Designing a nanobody against a LytTr DNA-binding domain-containing protein

The target is a LytTr DNA-binding domain-containing protein from Paenibacillus sophorae.

Target sequence: MKSFIVCKWDGEKMSDEAEWISLDEIDYINTESTKKEKSFKVYYTSRGRFRNCTSVDKEYALLEKEEGMVKIDRGILANLNKKPDYDHKYDLLIYESKNQTKRTITVAEKRVQAVKDYLERLFKKKV

Starting nanobody, numbered sequentially along the chain: EVQLVESGGGQVETGGSLRLSCQASGSISRFLFVAWFRQRPGKEREFVATIFIADSFTTYGSSVKGRFTISRDNAKSTVYLQMNSLKPEDTAVYYCYAEGRSSDSWGQGTQVTVSS

Computed backbone of the complex, before any changes:
């Protein structure tokens, strides 16, 4: 099922929190403008109107509700469900492509415990 | 699917040592971690030790820390649990567990019995 991260829109203000809508909820999409912003999509549904959230923070907050989606630094959300390797000495997450190319991301010091907490939950699921 | 076979269990006196082996049917270099769990008589399964394959980082349950050591040999596709200073309360079935990226595997278990 295809879904979109959106904020409820009343024509003037968007909601403080992001939410999901599915493609099959959408009646039609219109390109609209305001005095301050040109050319954004508005999704028309039976539950009301929605638009793209203009704040990354709102979208990240929604994504963080998903198990294994963990904030590891300012502006960085990691998917730990992909089971990246973790370098405990340097606090790096290591993701690998099929061609064995490695991509590393540093976990900020204040976020290290959140990553360790997720790894510990993997153990607890086995007891 | 990778298969795990534990070995090295048996009977030993209090204060003795045993080394358990967990041999995988394929390479262990791609696992996230390999762990040992145990189930003592009348108790739920509990965590014993883990080794993260990429960096060899290890963790231990509080009741075994300082007495047990987990290690691995990638060339032999084997993870070990060296158990020293064994106590009667270490009597259990010991299980090897591997966390892969797309699947996970359990071994069949090996009995360790520590007599007083």

Every structure and every statement about binding here comes from computation rather than measurement.

1. The first round tested L32R/F33I in the binder's CDR1, where L32 grazed target K83, P84, D85 and L122, and F33 packed against L122 and F123. Predicted affinity fell sharply, and no reliable pose emerged. Arginine may have been repelled by K83, or isoleucine may have covered the hydrophobic pair less well than a ring.

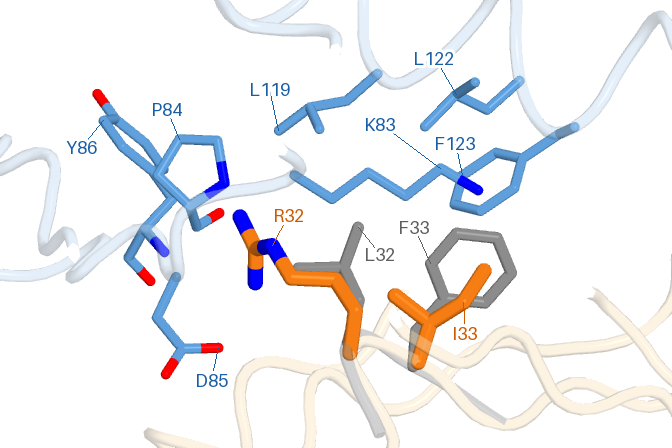
L32R/F33I overlaid on the earlier pose near target K83, D85, L122 and F123, with old side chains gray, new ones orange and target residues blue. Dashes in these pictures mark polar contacts in a single prediction; the text counts only contacts that most of the models share.

2. F57Y/R101K changed a CDR2 ring resting on target H88 and a CDR3 arginine that bonded to the target's K83 backbone and formed a salt bridge with D85. Predicted affinity rose, making this the best design so far. Y57 still lay against H88, while K101 kept both polar contacts and also packed on K83. That added packing may have helped, though neither mutation was tested alone.

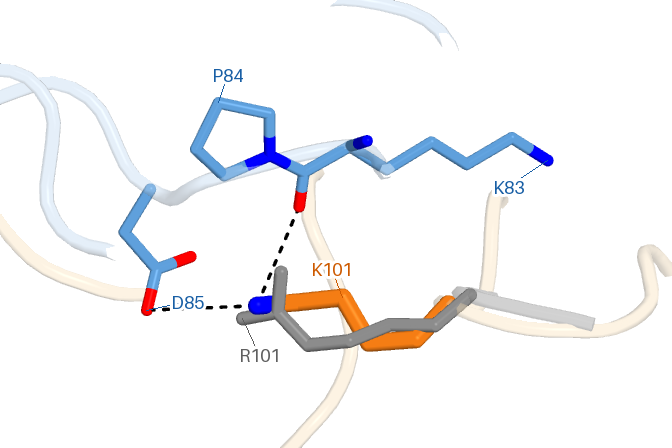
R101K beside target K83, P84 and D85.

3. Next came D55A/D104E. In CDR2, D55 packed on target H88 and hydrogen-bonded to its side chain and backbone, close to the like-charged D87; in CDR3, D104 paired with target K126. The variant was a far poorer predicted binder, with no dependable placement. Losing the hydrogen bonds may have outweighed any relief of repulsion, or glutamate may have been too long.

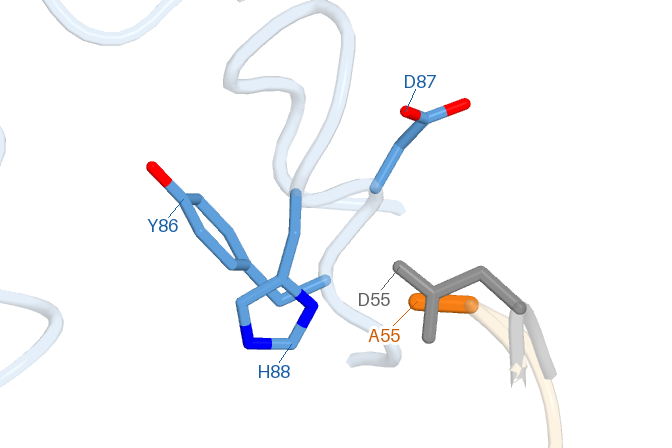
D55A overlaid on the earlier pose near target Y86, D87 and H88.

4. In T59I/E99D, the CDR2 threonine only brushed target F123, and the CDR3 glutamate packed and formed a salt bridge with target K83. The pair was predicted to improve binding and joined F57Y/R101K in the best design so far. I59 packed on the target's helical E120 and F123, plausibly through its larger nonpolar surface, and D99 kept the salt bridge. Binder L32 also settled against K83, although G100 and K101 lost their backbone-mediated hydrogen bonds to it.

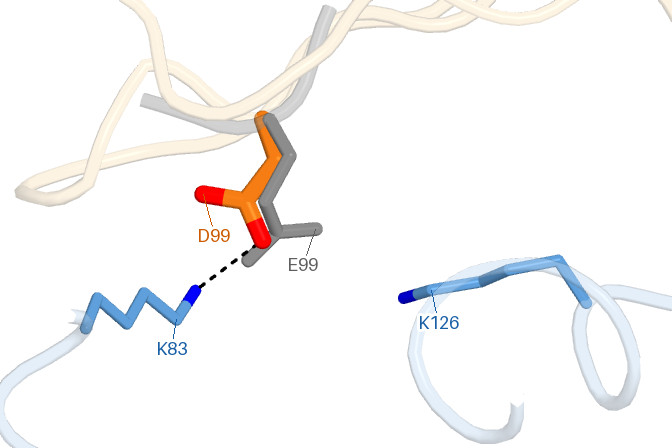
E99D with target K83 and K126.

5. R30K/Y57M replaced the CDR1 arginine that bonded to target E96 and Q100, along with the tyrosine on target H88. The round was predicted to be strongly deleterious and left the pose uncertain. Lysine keeps the charge but bridges two partners less readily, and methionine lacks a flat ring, so either could have contributed.

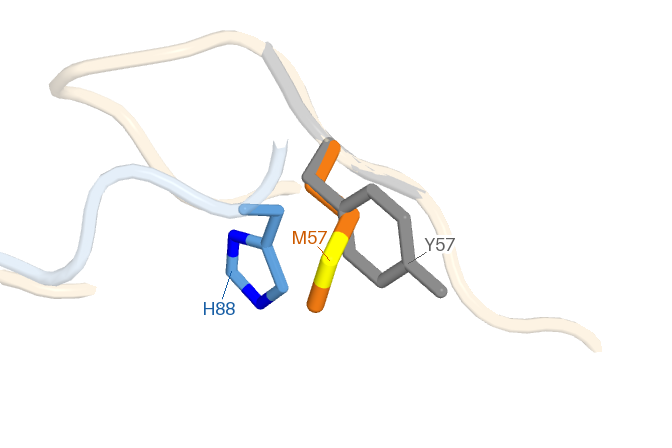
Y57M overlaid on the earlier pose beside target H88.

6. Y57F/K101R restored two starting residues, replacing the tyrosine on target H88 and the lysine touching target K83 and D85. Predicted affinity dropped steeply, and the complex could not be modelled with confidence. The earlier contacts do not explain so large a fall, since both residues had served in the starting interface; their fit may have depended on positions 59 and 99.

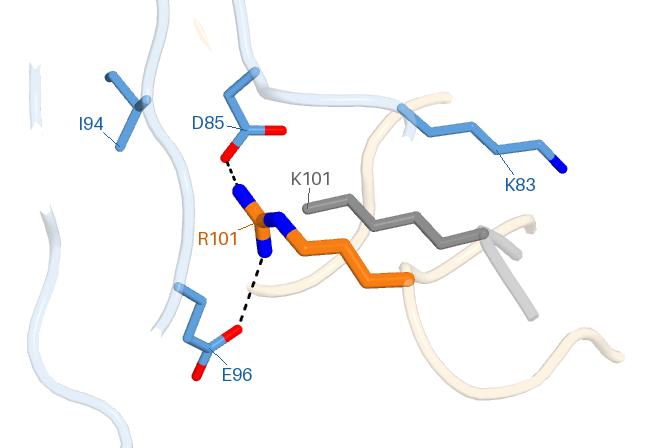
K101R with target K83, D85, I94 and E96.

7. F52Y/K101D altered a CDR2 ring that packed on target H88, L119 and F123, and the lysine paired with target D85. This was predicted to impair binding severely, with no credible pose. The charge reversal was the likelier cause, because it would put one carboxylate beside another.

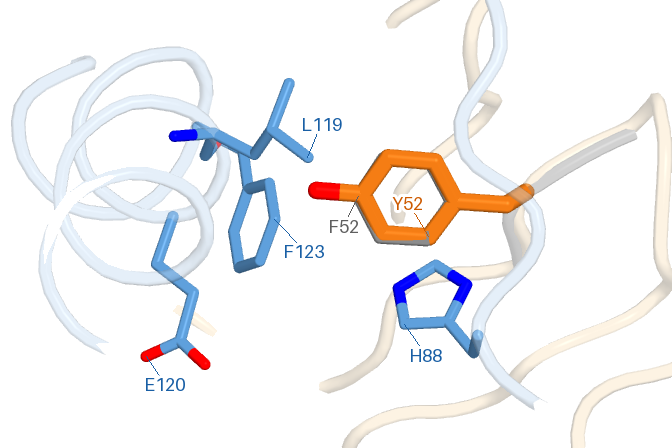
F52Y overlaid on the earlier pose among target H88, L119, E120 and F123.

8. Before L32V/Y97F, the leucine lay against target K83, and the CDR3 tyrosine packed on and hydrogen-bonded to target K126. A much poorer predicted binder resulted, and its position was unresolved. The shorter valine may not have reached K83; phenylalanine also lacked the hydroxyl, but this round could not separate the two effects.

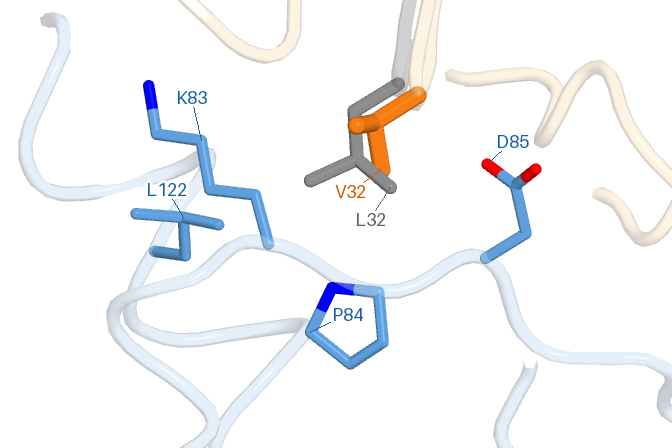
L32V near target K83, P84, D85 and L122.

9. Y57Q/D104E changed the binder's partners for target H88 and K126. Predicted affinity fell a long way, and no convincing complex formed. Glutamine gave up the aromatic face, while glutamate may have misplaced the charge. D104E had also featured in round 3, but again was not isolated.

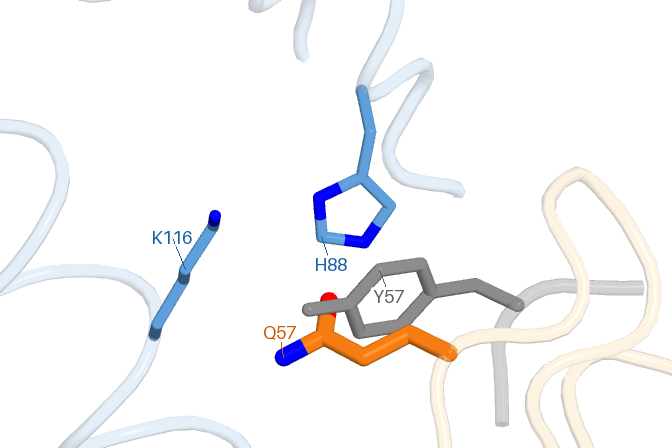
Y57Q with target H88 and K116.

10. A54T/K101Y replaced a small CDR2 residue packed on target D85 and the lysine that paired with the same aspartate. The mutations were predicted to be highly deleterious, leaving no trustworthy pose. Tyrosine could not supply the salt bridge, and the branched threonine may have crowded its surroundings.

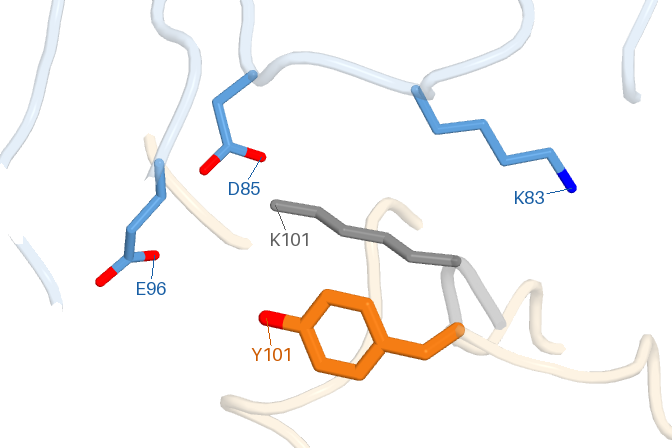
K101Y overlaid on the earlier pose near target K83, D85 and E96.

11. D99G/K101R altered two CDR3 residues that packed on target K83 and formed salt bridges with K83 and D85, respectively. Predicted affinity declined greatly, and the binding mode became uncertain. Glycine removed an acid and probably loosened the loop, though arginine at 101 had also accompanied the fall in round 6.

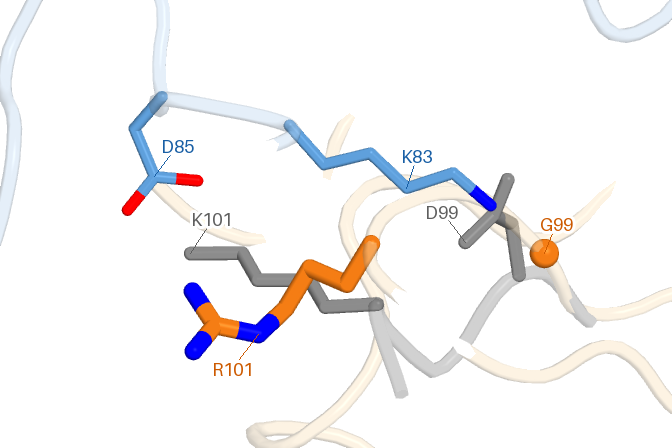
D99G/K101R overlaid on the earlier pose beside target K83 and D85.

12. T50V/Y97M changed a CDR2 threonine packed on target F123 and the tyrosine bonded to target K126. The pair was predicted to be roughly neutral and was not carried forward. V50, similar in shape to threonine, still met F123, and M97 packed on K126 without a hydrogen bond. That bond therefore seemed dispensable, shifting suspicion in round 8 toward L32V.

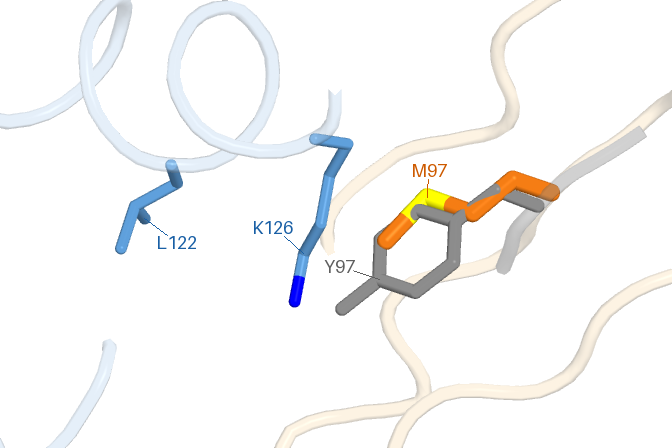
Y97M beside target L122 and K126.

13. A54G/Y57G removed the CDR2 side chains that rested on target D85 and H88. Binding was predicted to be greatly impaired, with no well-defined pose. Two glycines would be expected both to shed packing surface and to make the loop more flexible.

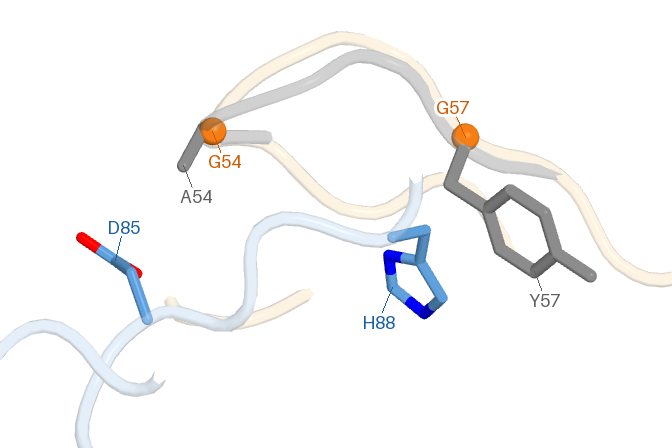
A54G/Y57G overlaid on the earlier pose near target D85 and H88.

14. F52H/D99Q replaced the ring touching target H88, L119 and F123 and the acid paired with target K83. The variant was a far poorer predicted binder and could not be placed reliably. Histidine is smaller and more polar than this largely hydrophobic site may favor, and neutral glutamine cannot form a salt bridge.

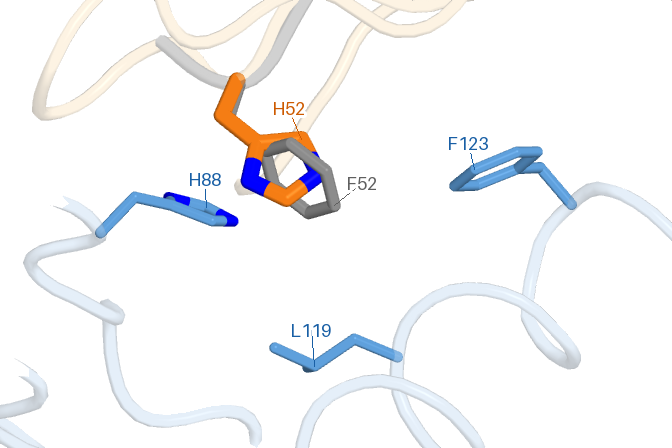
F52H overlaid on the earlier pose among target H88, L119 and F123.

15. D55E/Y57F modified two binder residues contacting target H88, the first through hydrogen bonds as well as packing. Predicted affinity fell heavily, and the pose was in doubt. A longer acid may have disturbed those bonds or approached target D87. The tyrosine hydroxyl may also have mattered, although it had no identified bonding partner.

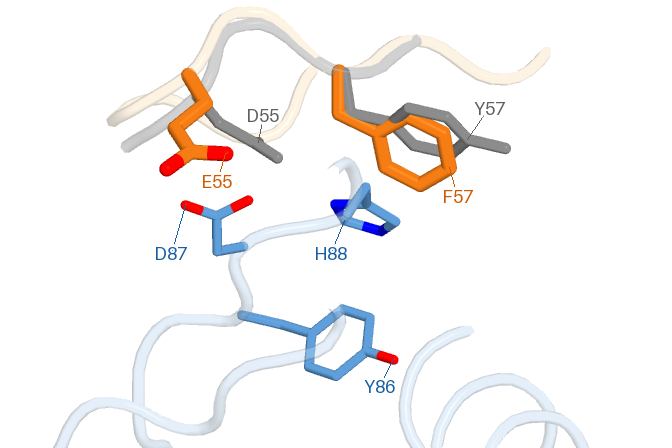
D55E/Y57F overlaid on the earlier pose near target Y86, D87 and H88.

16. F52Y/A54M enlarged the ring on target H88, L119 and F123 and the alanine on target D85. Predicted affinity was about unchanged, so the best design so far stayed in place. Y52 packed on H88 and F123 and hydrogen-bonded to the L119 backbone, while M54 reached target D85, D87 and I94. The new contacts brought no net predicted gain, but the tolerance of Y52 supported K101D as the main problem in round 7.

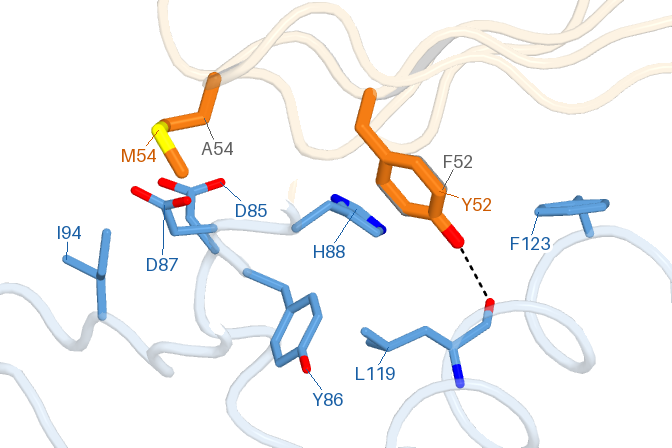
F52Y/A54M with target D85, D87, H88, I94, L119 and F123.

17. F31Y/F33H changed two CDR1 rings, one just skimming target D85 and the other packed on target L122 and F123. The round was predicted to be very deleterious and produced no reliable complex. As in round 1, losing F33 was a plausible cause, since histidine would offer that patch less hydrophobic surface.

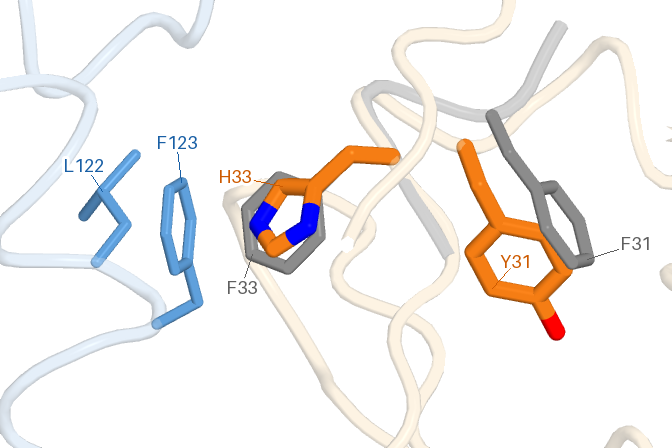
F31Y/F33H overlaid on the earlier pose near target L122 and F123.

18. R30S/D99Y replaced the arginine bonded to target E96 and Q100 and the aspartate paired with target K83. Predicted affinity fell sharply, without a dependable pose. Two salt bridges would have been lost at once, and tyrosine may have been too bulky beside K83.

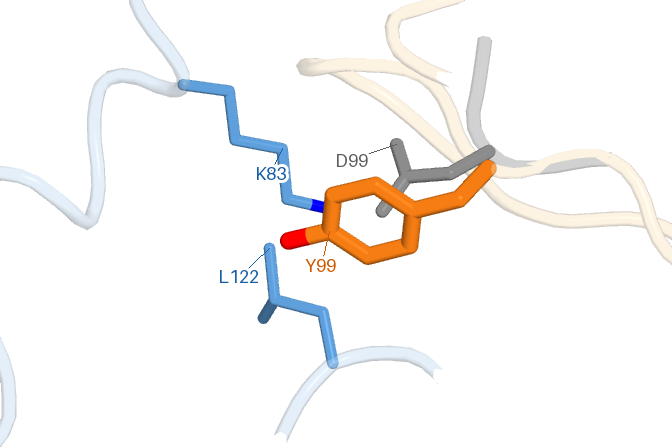
D99Y overlaid on the earlier pose near target K83 and L122.

The best design overall came from round 4 and carried F57Y/T59I/E99D/R101K. It was a far better predicted binder than the starting nanobody, although its modelled interface was only moderately confident.

Final sequence: EVQLVESGGGQVETGGSLRLSCQASGSISRFLFVAWFRQRPGKEREFVATIFIADSYTIYGSSVKGRFTISRDNAKSTVYLQMNSLKPEDTAVYYCYADGKSSDSWGQGTQVTVSS

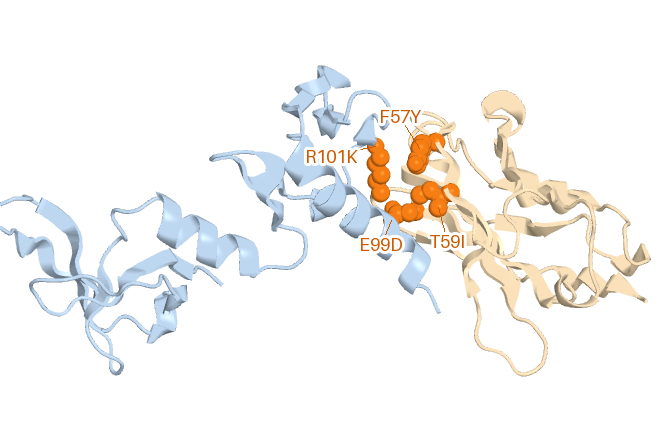
The whole final complex, with the target pale blue, the binder pale orange and side chains that differ from the start as orange spheres.

For this target, the predictions favor hydrophobic cover over the helix bearing L119, L122 and F123. Binder F33, F52 and I59 supplied it, helped by T50 and framework F37 and F47. At target H88, they favor binder Y57 for packing and the short acid D55 for hydrogen bonds. They also favor matched charges: binder R30 with target E96, D99 with K83, K101 with D85, and D104 with K126. Binder L32 added packing on K83, as did Y97 and framework W106 on K126.

T50V/Y97M and F52Y/A54M were tolerated in the models, suggesting some freedom where packing is preserved. The predictions disfavor removing or reversing the paired charges, putting histidine at binder positions 33 or 52, and giving up the ring at 57. Even conservative swaps, such as lengthening the acids at 55 or 104, appeared in much poorer predicted binders. Because every round changed two residues, these preferences at single positions remain inferences.